# Reading a minibinder interface through its substitutions

The target, a DNA repair protein or one domain of it: MKFNDFLKQHSLREKEILIEGIDEKFTIRQLSMLEQLEIMEKNGIEIQENKDDKISIDFIKKNSNFRKEIILKCLVAPKIDEKTFDNLNQEGLNIIAKVADEILKFTNEVPKQESKGD

The starting binder, 92 residues long: SDVQDLMEGGDFSFNPREAINSLKTILHVVTFAFRQYKKNKKLLKTIKKAAKKVRKFLKKAYKKIKDKKDRKELKELIKDAEKLIKSIEAAQ

The predicted pose of the binder on its target:
């Protein structure tokens, strides 16, 4: 296997997606493991046992900020900067949430294994 | 009052789409944690508890949200959360 083929196989991937109601294609990329952990820490997203039994405004705010960071980093085309993101109305935010969901699904895809034991 | 009603039941009645989006985001985060730590028996207990909490909130949202399209999406997310929980249990 050539080294460039190895790098492609083990690099973050991009793909084009379509979102219902939008005629243009979006190009998204996967999050790296480090990026996901850093964004989780920055926004207070934790995988732990806690005592809260309700969805709060704080929970929604933390998750919205997490999705914002994902969009700023992983939406490749059309590229959206923070100023453009912050000016979106609710309908725009709903479309962007669908894009963020696709980025997260893409990040969580497991590559097909080609050889066993290795 | 409207503010009090919003706080008592969670935020489903004020902005149900954002509540659903938040639950979807957390489900993906818990899925990521499972994939990264599936060989760590101690962390699997915590991850399983987080997955079960997400399922609980998805079911609570399903009871409160009236929009048919949103309810269909919530049903699918509940199935996804149940599959995740079963996968975690199999790795324990």
């Amino acid at each position: 296997m050539k080294f460039n083929d190895f790098l492609k196989q083990h690099s973050l991937r991009e793909k084009e997606i379509l979102i219902e109601g939008i005629d243009e294609k979006f190009t998204i990329r996967q999050l790296s493991m480090l990026e996901q952990l850093e964004i989780m820490e920055k926004n207070g997203i934790e995988i732990q046992e806690n005592k809260d039994d309700k969805i709060s405004i704080d929970f929604i705010k933390k998750n919205s900020n997490f999705r914002k960071e994902i969009i700023l980093k992983c939406l490749v085309a059309p590229k959206i900067d923070e100023k453009t993101f912050d000016n979106l109305n609710q309908e725009g935010l709903n479309i962007i949430a669908k894009v963020a969901d696709e980025i997260l699904k893409f990040t969580n895809e497991v590559p097909k294994q080609e050889s066993k034991g290795d | 009052s409207d503010v009090q009603d919003l706080m008592e039941g969670g935020d489903f009645s004020f902005n149900p789409r954002e509540a659903i989006n938040s639950l979807k985001t957390i489900l993906h985060v818990v899925t990521f944690a499972f994939r990264q730590y599936k060989k760590n028996k101690k962390l699997l207990k915590t991850i399983k508890k987080a997955a079960k909490k997400v399922r609980k909130f998805l079911k609570k949202a399903y009871k409160k949200i009236k929009d048919k399209k949103d309810r269909k999406e919530l049903k699918e997310l509940i199935k996804d959360a149940e599959k995740l929980i079963k996968s975690i249990e199999a790795a324990q």

The target's site combines helices bearing Met33, Met40, Phe59, Phe66, Arg67 and Asn108 with a loop running through Ile47, Asp53 and Ile55. The binder lays its second helix across this surface, flanked by its first and third.

Every structure and effect here is a computer prediction, with no binding measured. Each round alters the parent, the best binder so far.

## Round 1

Q: What do Asn21→Gln and Phe32→Ile do?

A: They are predicted to weaken binding greatly. In the parent's second helix, Asn21 has a backbone hydrogen bond with target Arg67, and Phe32 rests against target Met33 and Gln36. The variant cannot be placed reliably, so its contacts are unknown.

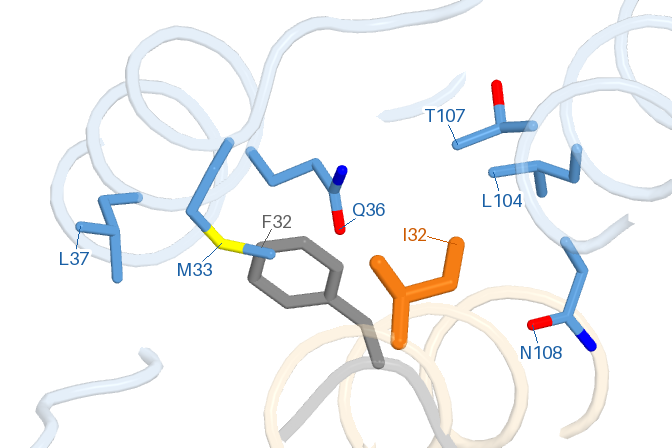
Phe32→Ile near target Met33 and Gln36, with the old side chain gray, the new one orange and target residues blue. Dashes in these pictures mark polar contacts in a single prediction; the text counts only contacts that most of the models share.

## Round 2

Q: How about Asn21→Leu, Ser22→Ile and Lys49→Asn?

A: Predicted binding weakens sharply, with no dependable pose. Ser22 sits against target Phe59 and Asn63, where isoleucine may be too bulky. The third helix also gives up the charge pairing Lys49 with target Glu49.

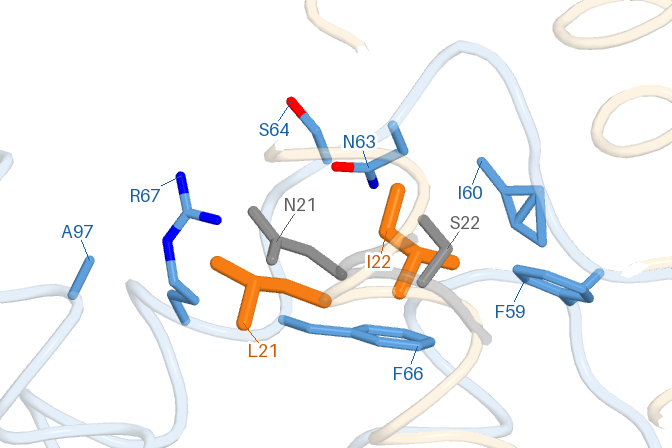
Ser22→Ile and Asn21→Leu near target Phe59, Asn63 and Arg67.

## Round 3

Q: What follows from Glu18→Lys, Phe32→Ile and Ala33→Arg?

A: Binding is predicted to be far weaker, and placement is uncertain. Lysine reverses the charge that paired with target Arg67, while arginine brings bulk and charge where alanine met hydrophobic target Ile47. Either could hurt, as could losing the Phe32 ring.

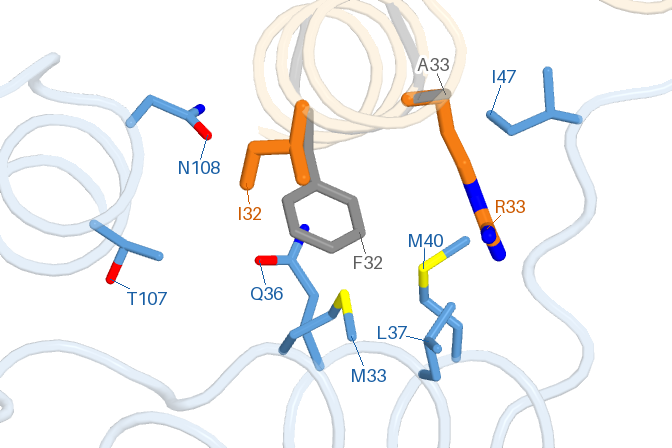
Phe32→Ile and Ala33→Arg, overlaid on the parent's pose, near target Met33 and Ile47.

## Round 4

Q: And Gly10→Ala, Thr25→Lys and Val29→Thr?

A: These are predicted to weaken binding severely, leaving no trustworthy pose. Gly10 has no lasting target contact, but Thr25 hydrogen-bonds to target Arg67, which might repel lysine. Threonine at 29 adds a hydroxyl where valine nestled among target Met40, Ile45, Ile47 and Phe66.

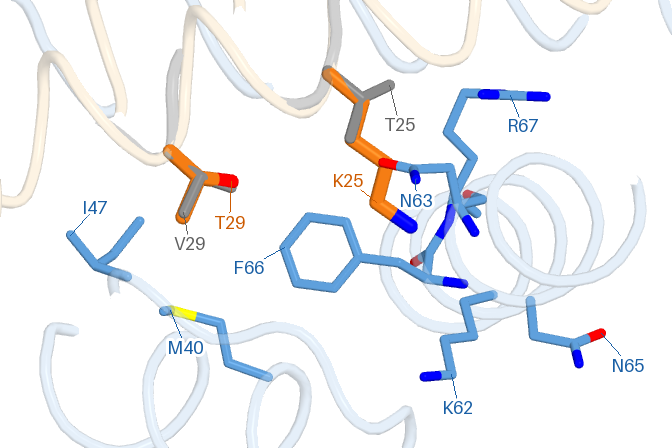
Thr25→Lys and Val29→Thr, overlaid on the parent's pose, near target Met40, Phe66 and Arg67.

## Round 5

Q: What happens with His28→Ser, Gln36→Pro and Lys53→Phe?

A: Predicted binding is essentially unchanged, and the parent stays. Serine loses histidine's hydrogen bond to target Asp101 but still meets Leu104 and Asn108. Proline keeps touching target Met33. Phenylalanine trades hydrogen bonds to the target's loop backbone for contact with its Asn50 and Phe59.

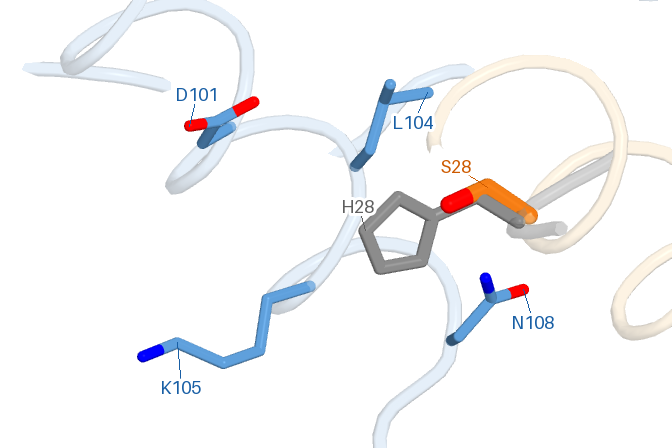
His28→Ser near target Asp101, Leu104 and Asn108.

## Round 6

Q: How do Thr25→Leu, Phe32→Leu and Lys69→Tyr fare?

A: They are predicted to weaken binding greatly, and no clear pose emerges. Leucine lacks both Thr25's hydroxyl, a likely partner for target Arg67, and Phe32's flat ring. Lys69, in the fourth helix, has no regular target partner.

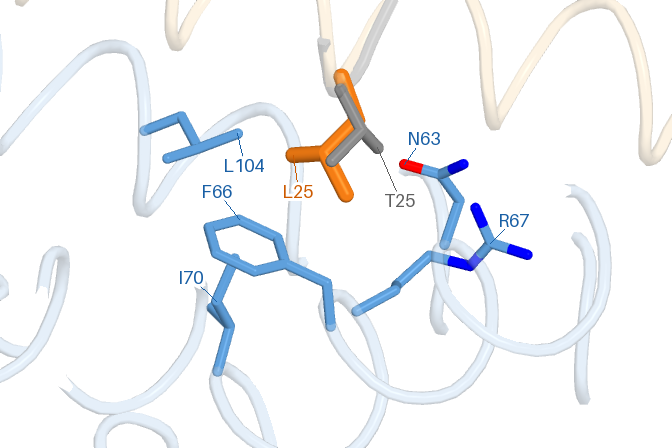
Thr25→Leu near target Asn63, Phe66 and Arg67.

## Round 7

Q: What about Asp11→Tyr and Arg35→Asp?

A: The model predicts weaker binding and cannot settle on a pose. Asp11, in a loop, only grazes the target. Arg35 hydrogen-bonds to the backbone of target Thr107 and Asn108, a role that short, negative aspartate probably cannot fill.

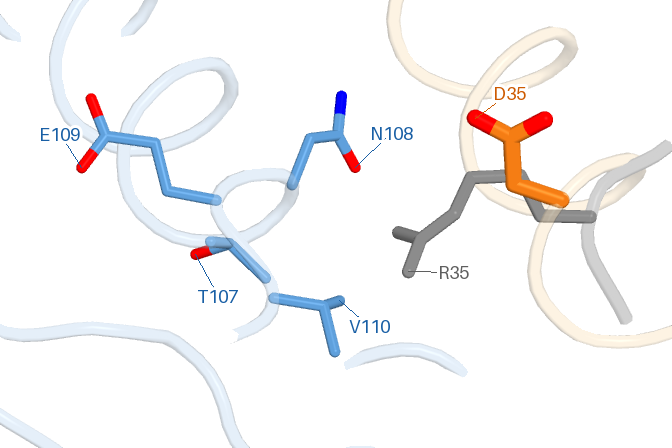
Arg35→Asp near target Thr107, Asn108 and Glu109.

## Round 8

Q: What comes of Ala19→Ile and Phe57→Leu?

A: The pair is predicted to strengthen binding and is carried forward. Alanine brushes target Ile60, while isoleucine also brushes Ile55. Phenylalanine lies along target Asp53 through Ile55, while leucine keeps only Asp53. Binder Ala50 and Lys56 gain contacts, so the third helix may seat better.

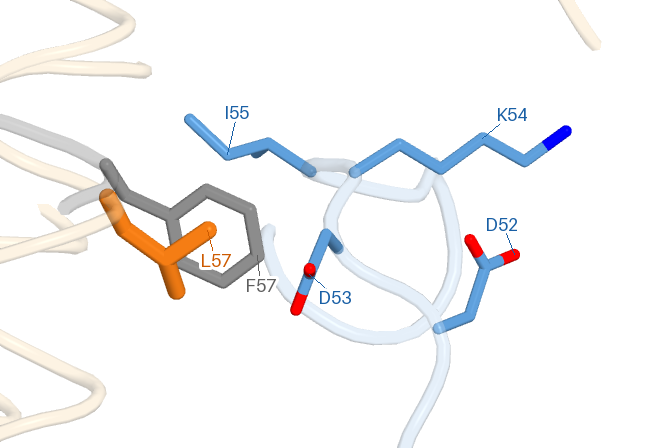
Phe57→Leu near target Asp53, Lys54 and Ile55.

## Round 9

Q: What do Phe12→His, Arg17→Gln and Ile47→Gln change?

A: Binding is predicted to strengthen, and all three enter the parent. None has a firm target contact before or after, so any benefit looks indirect. In the first helix, binder Asp2 gains a hydrogen bond to target Ile55's backbone, and Leu6 settles against that residue.

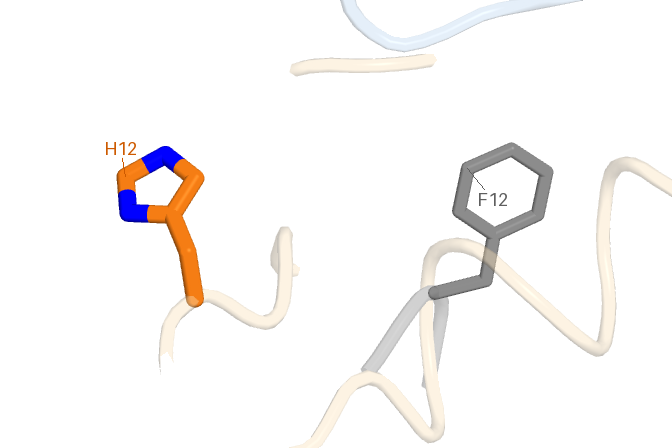
Phe12→His, with the old binder overlaid on the new pose and no target residue near enough to draw.

## Round 10

Q: How about Phe14→Met and Arg35→Tyr?

A: They are predicted to weaken binding. Phe14 leans from its loop onto target Ile57 and Ile60, and Arg35 hydrogen-bonds to the target backbone at Asn108 and Glu109. Neither replacement holds a contact, and the first helix loses some grip.

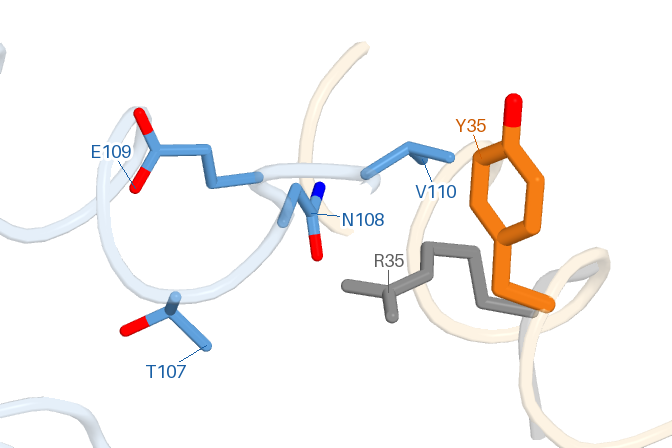
Arg35→Tyr near target Asn108 and Glu109.

## Round 11

Q: And Leu6→Tyr with His28→Ile?

A: Predicted binding weakens. Leu6 covers target Ile55, Ser56, Ile57 and Ile60, but tyrosine reaches only Ile60. Isoleucine keeps target Leu104 without histidine's hydrogen bonds. Losing the bond to target Asp101 was tolerated in round 5, so that alone seems an unlikely cause.

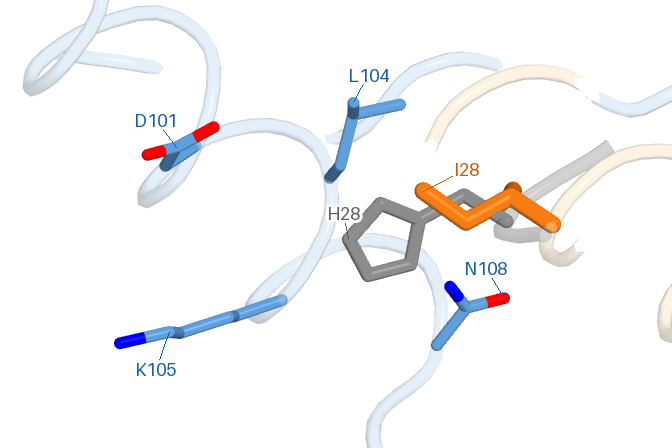
His28→Ile near target Asp101, Leu104 and Asn108.

## Round 12

Q: What follows from Leu6→Phe and Thr25→Ser?

A: This pair is predicted to weaken binding. Phenylalanine touches only target Ile55, adding a backbone hydrogen bond as the first helix's contacts rearrange. Serine still bonds to target Arg67 but loses Asn63, suggesting that threonine's methyl helps fill the space.

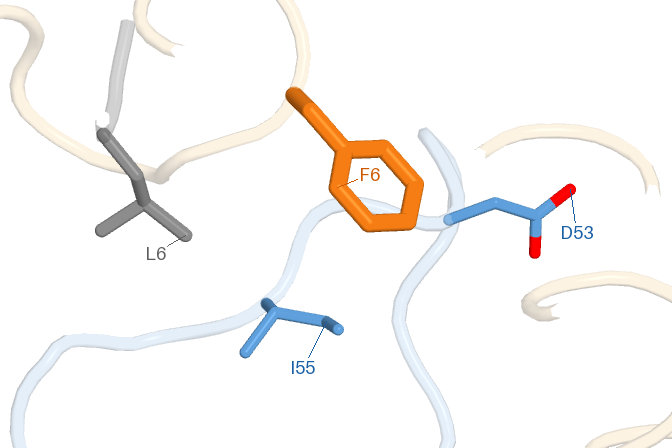
Leu6→Phe near target Asp53 and Ile55, with the old binder overlaid on the new pose.

## Round 13

Q: What happens with Lys53→Glu and Leu57→Met?

A: Weaker binding is predicted. Lysine's salt bridge with target Asp53 gives way to two neighboring negative charges, a plausible cost. Methionine keeps leucine's contact with target Ile55 and swaps Lys54 for Asp53.

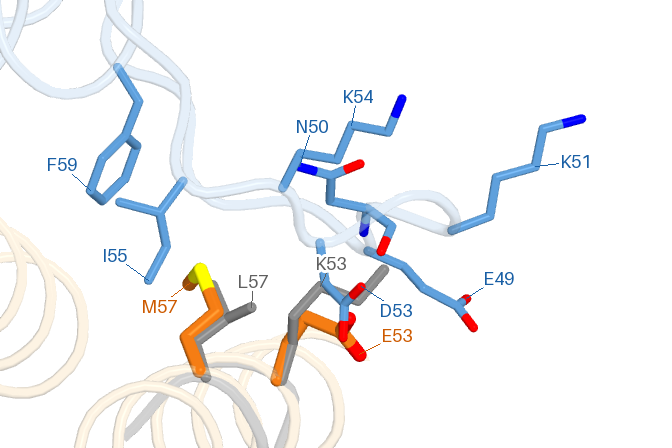
Lys53→Glu and Leu57→Met near target Asp53, Lys54 and Ile55.

## Round 14

Q: How do Asn15→Phe and Ile19→Leu fare?

A: Predicted binding weakens drastically, with no reliable placement. Asn15, in a loop, only skims target Gln90, while Ile19 now rests on target Ile55. These modest contacts do not explain so large an effect.

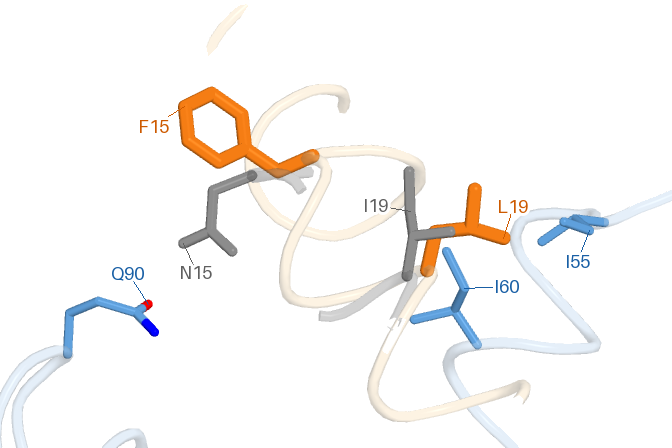
Ile19→Leu and Asn15→Phe, overlaid on the parent's pose, near target Ile55, Ile60 and Gln90.

## Round 15

Q: What about Glu18→Tyr, Lys53→His and Leu57→Phe?

A: They are predicted to weaken binding greatly, and the pose is unresolved. Glu18 now hardly reaches the target. Mostly neutral histidine likely forfeits the salt bridge to target Asp53, and phenylalanine restores the bulk removed in round 8. The effects cannot be separated.

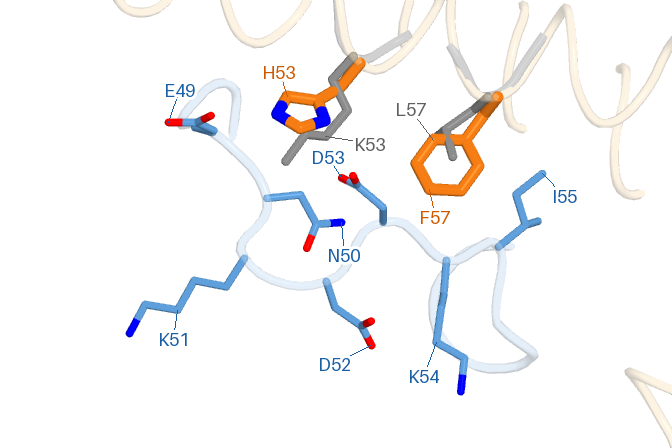
Lys53→His and Leu57→Phe, overlaid on the parent's pose, near target Asp53 and Ile55.

## Round 16

Q: What comes of Glu18→Gln and Val29→Ile?

A: They are predicted to strengthen binding greatly and are carried forward. Position 18 goes from faint contact to nothing steady. Isoleucine keeps target Met40 and Phe66, exchanges Ile47 for Ile45, and adds a backbone hydrogen bond with target Gln36. Binder His28 leaves target Asp101 for Gln36, Phe66 and Thr107. The extra carbon may fill this hydrophobic patch better, though neither substitution is tested alone.

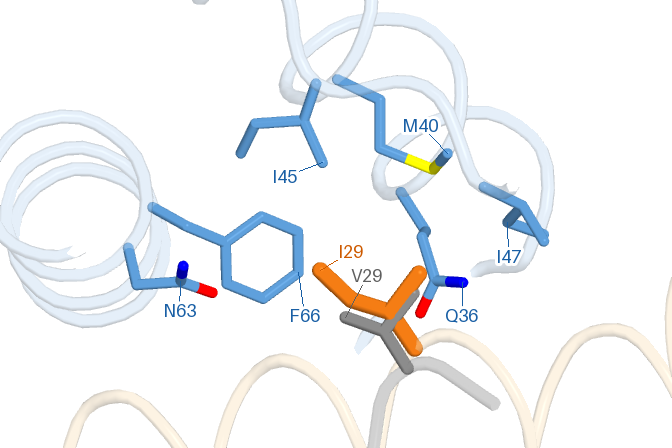
Val29→Ile near target Gln36, Met40, Ile45 and Phe66.

## Round 17

Q: What do Ser22→Ile and Ala50→Lys do?

A: Binding is predicted to weaken sharply. Isoleucine keeps serine's neighbors, target Phe59, Ile60 and Asn63. Lysine trades alanine's contact with target Ile47 for hydrogen bonds to the backbone there. The binder shifts, and its Leu6, Phe14 and Ile19 lose hydrophobic contacts, perhaps because the added bulk pushes it aside.

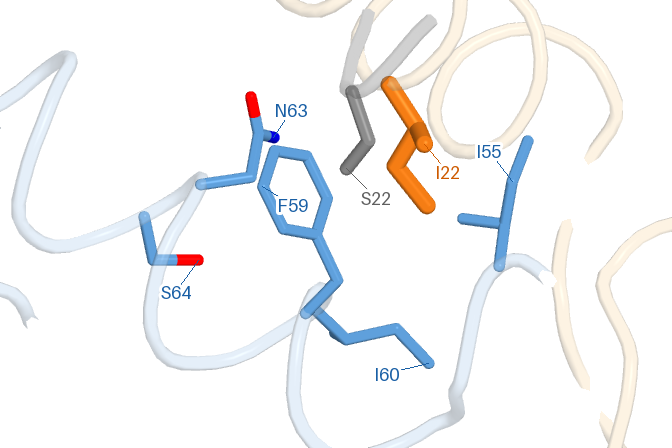
Ser22→Ile near target Phe59, Ile60 and Asn63.

## What this target wants

The best design comes from round 16, with predicted binding far stronger than at the start: SDVQDLMEGGDHSFNPQQIINSLKTILHIVTFAFRQYKKNKKLLKTQKKAAKKVRKLLKKAYKKIKDKKDRKELKELIKDAEKLIKSIEAAQ

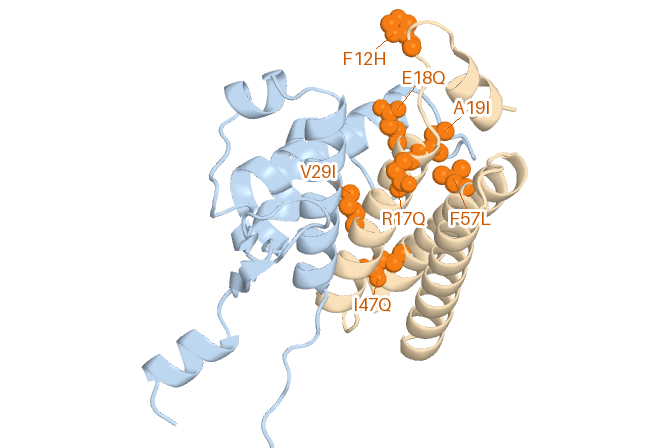
The final complex, target pale blue and binder pale orange, with side chains changed from the start as orange spheres.

The predictions favor a closely fitted second helix, though grouped substitutions make each preference tentative. The binder's Ile29 supplies hydrophobic bulk against target Met40 and Phe66, and its Phe32 lays a ring against target Met33. Small Ser22 fits beside target Phe59, while Thr25 and Arg35 donate or accept hydrogen bonds at target Arg67 and Asn108, respectively. His28 is well connected but appears more replaceable.

On the flanks, the models favor hydrophobic Leu6, Phe14, Ile19 and Leu57 around the target's Ile55 to Ile60 stretch, with binder lysines near target Asp53. They suggest avoiding aromatic rings at binder position 6, bulk at 22, negative charge at 53, and replacements for Thr25, Phe32 or Arg35.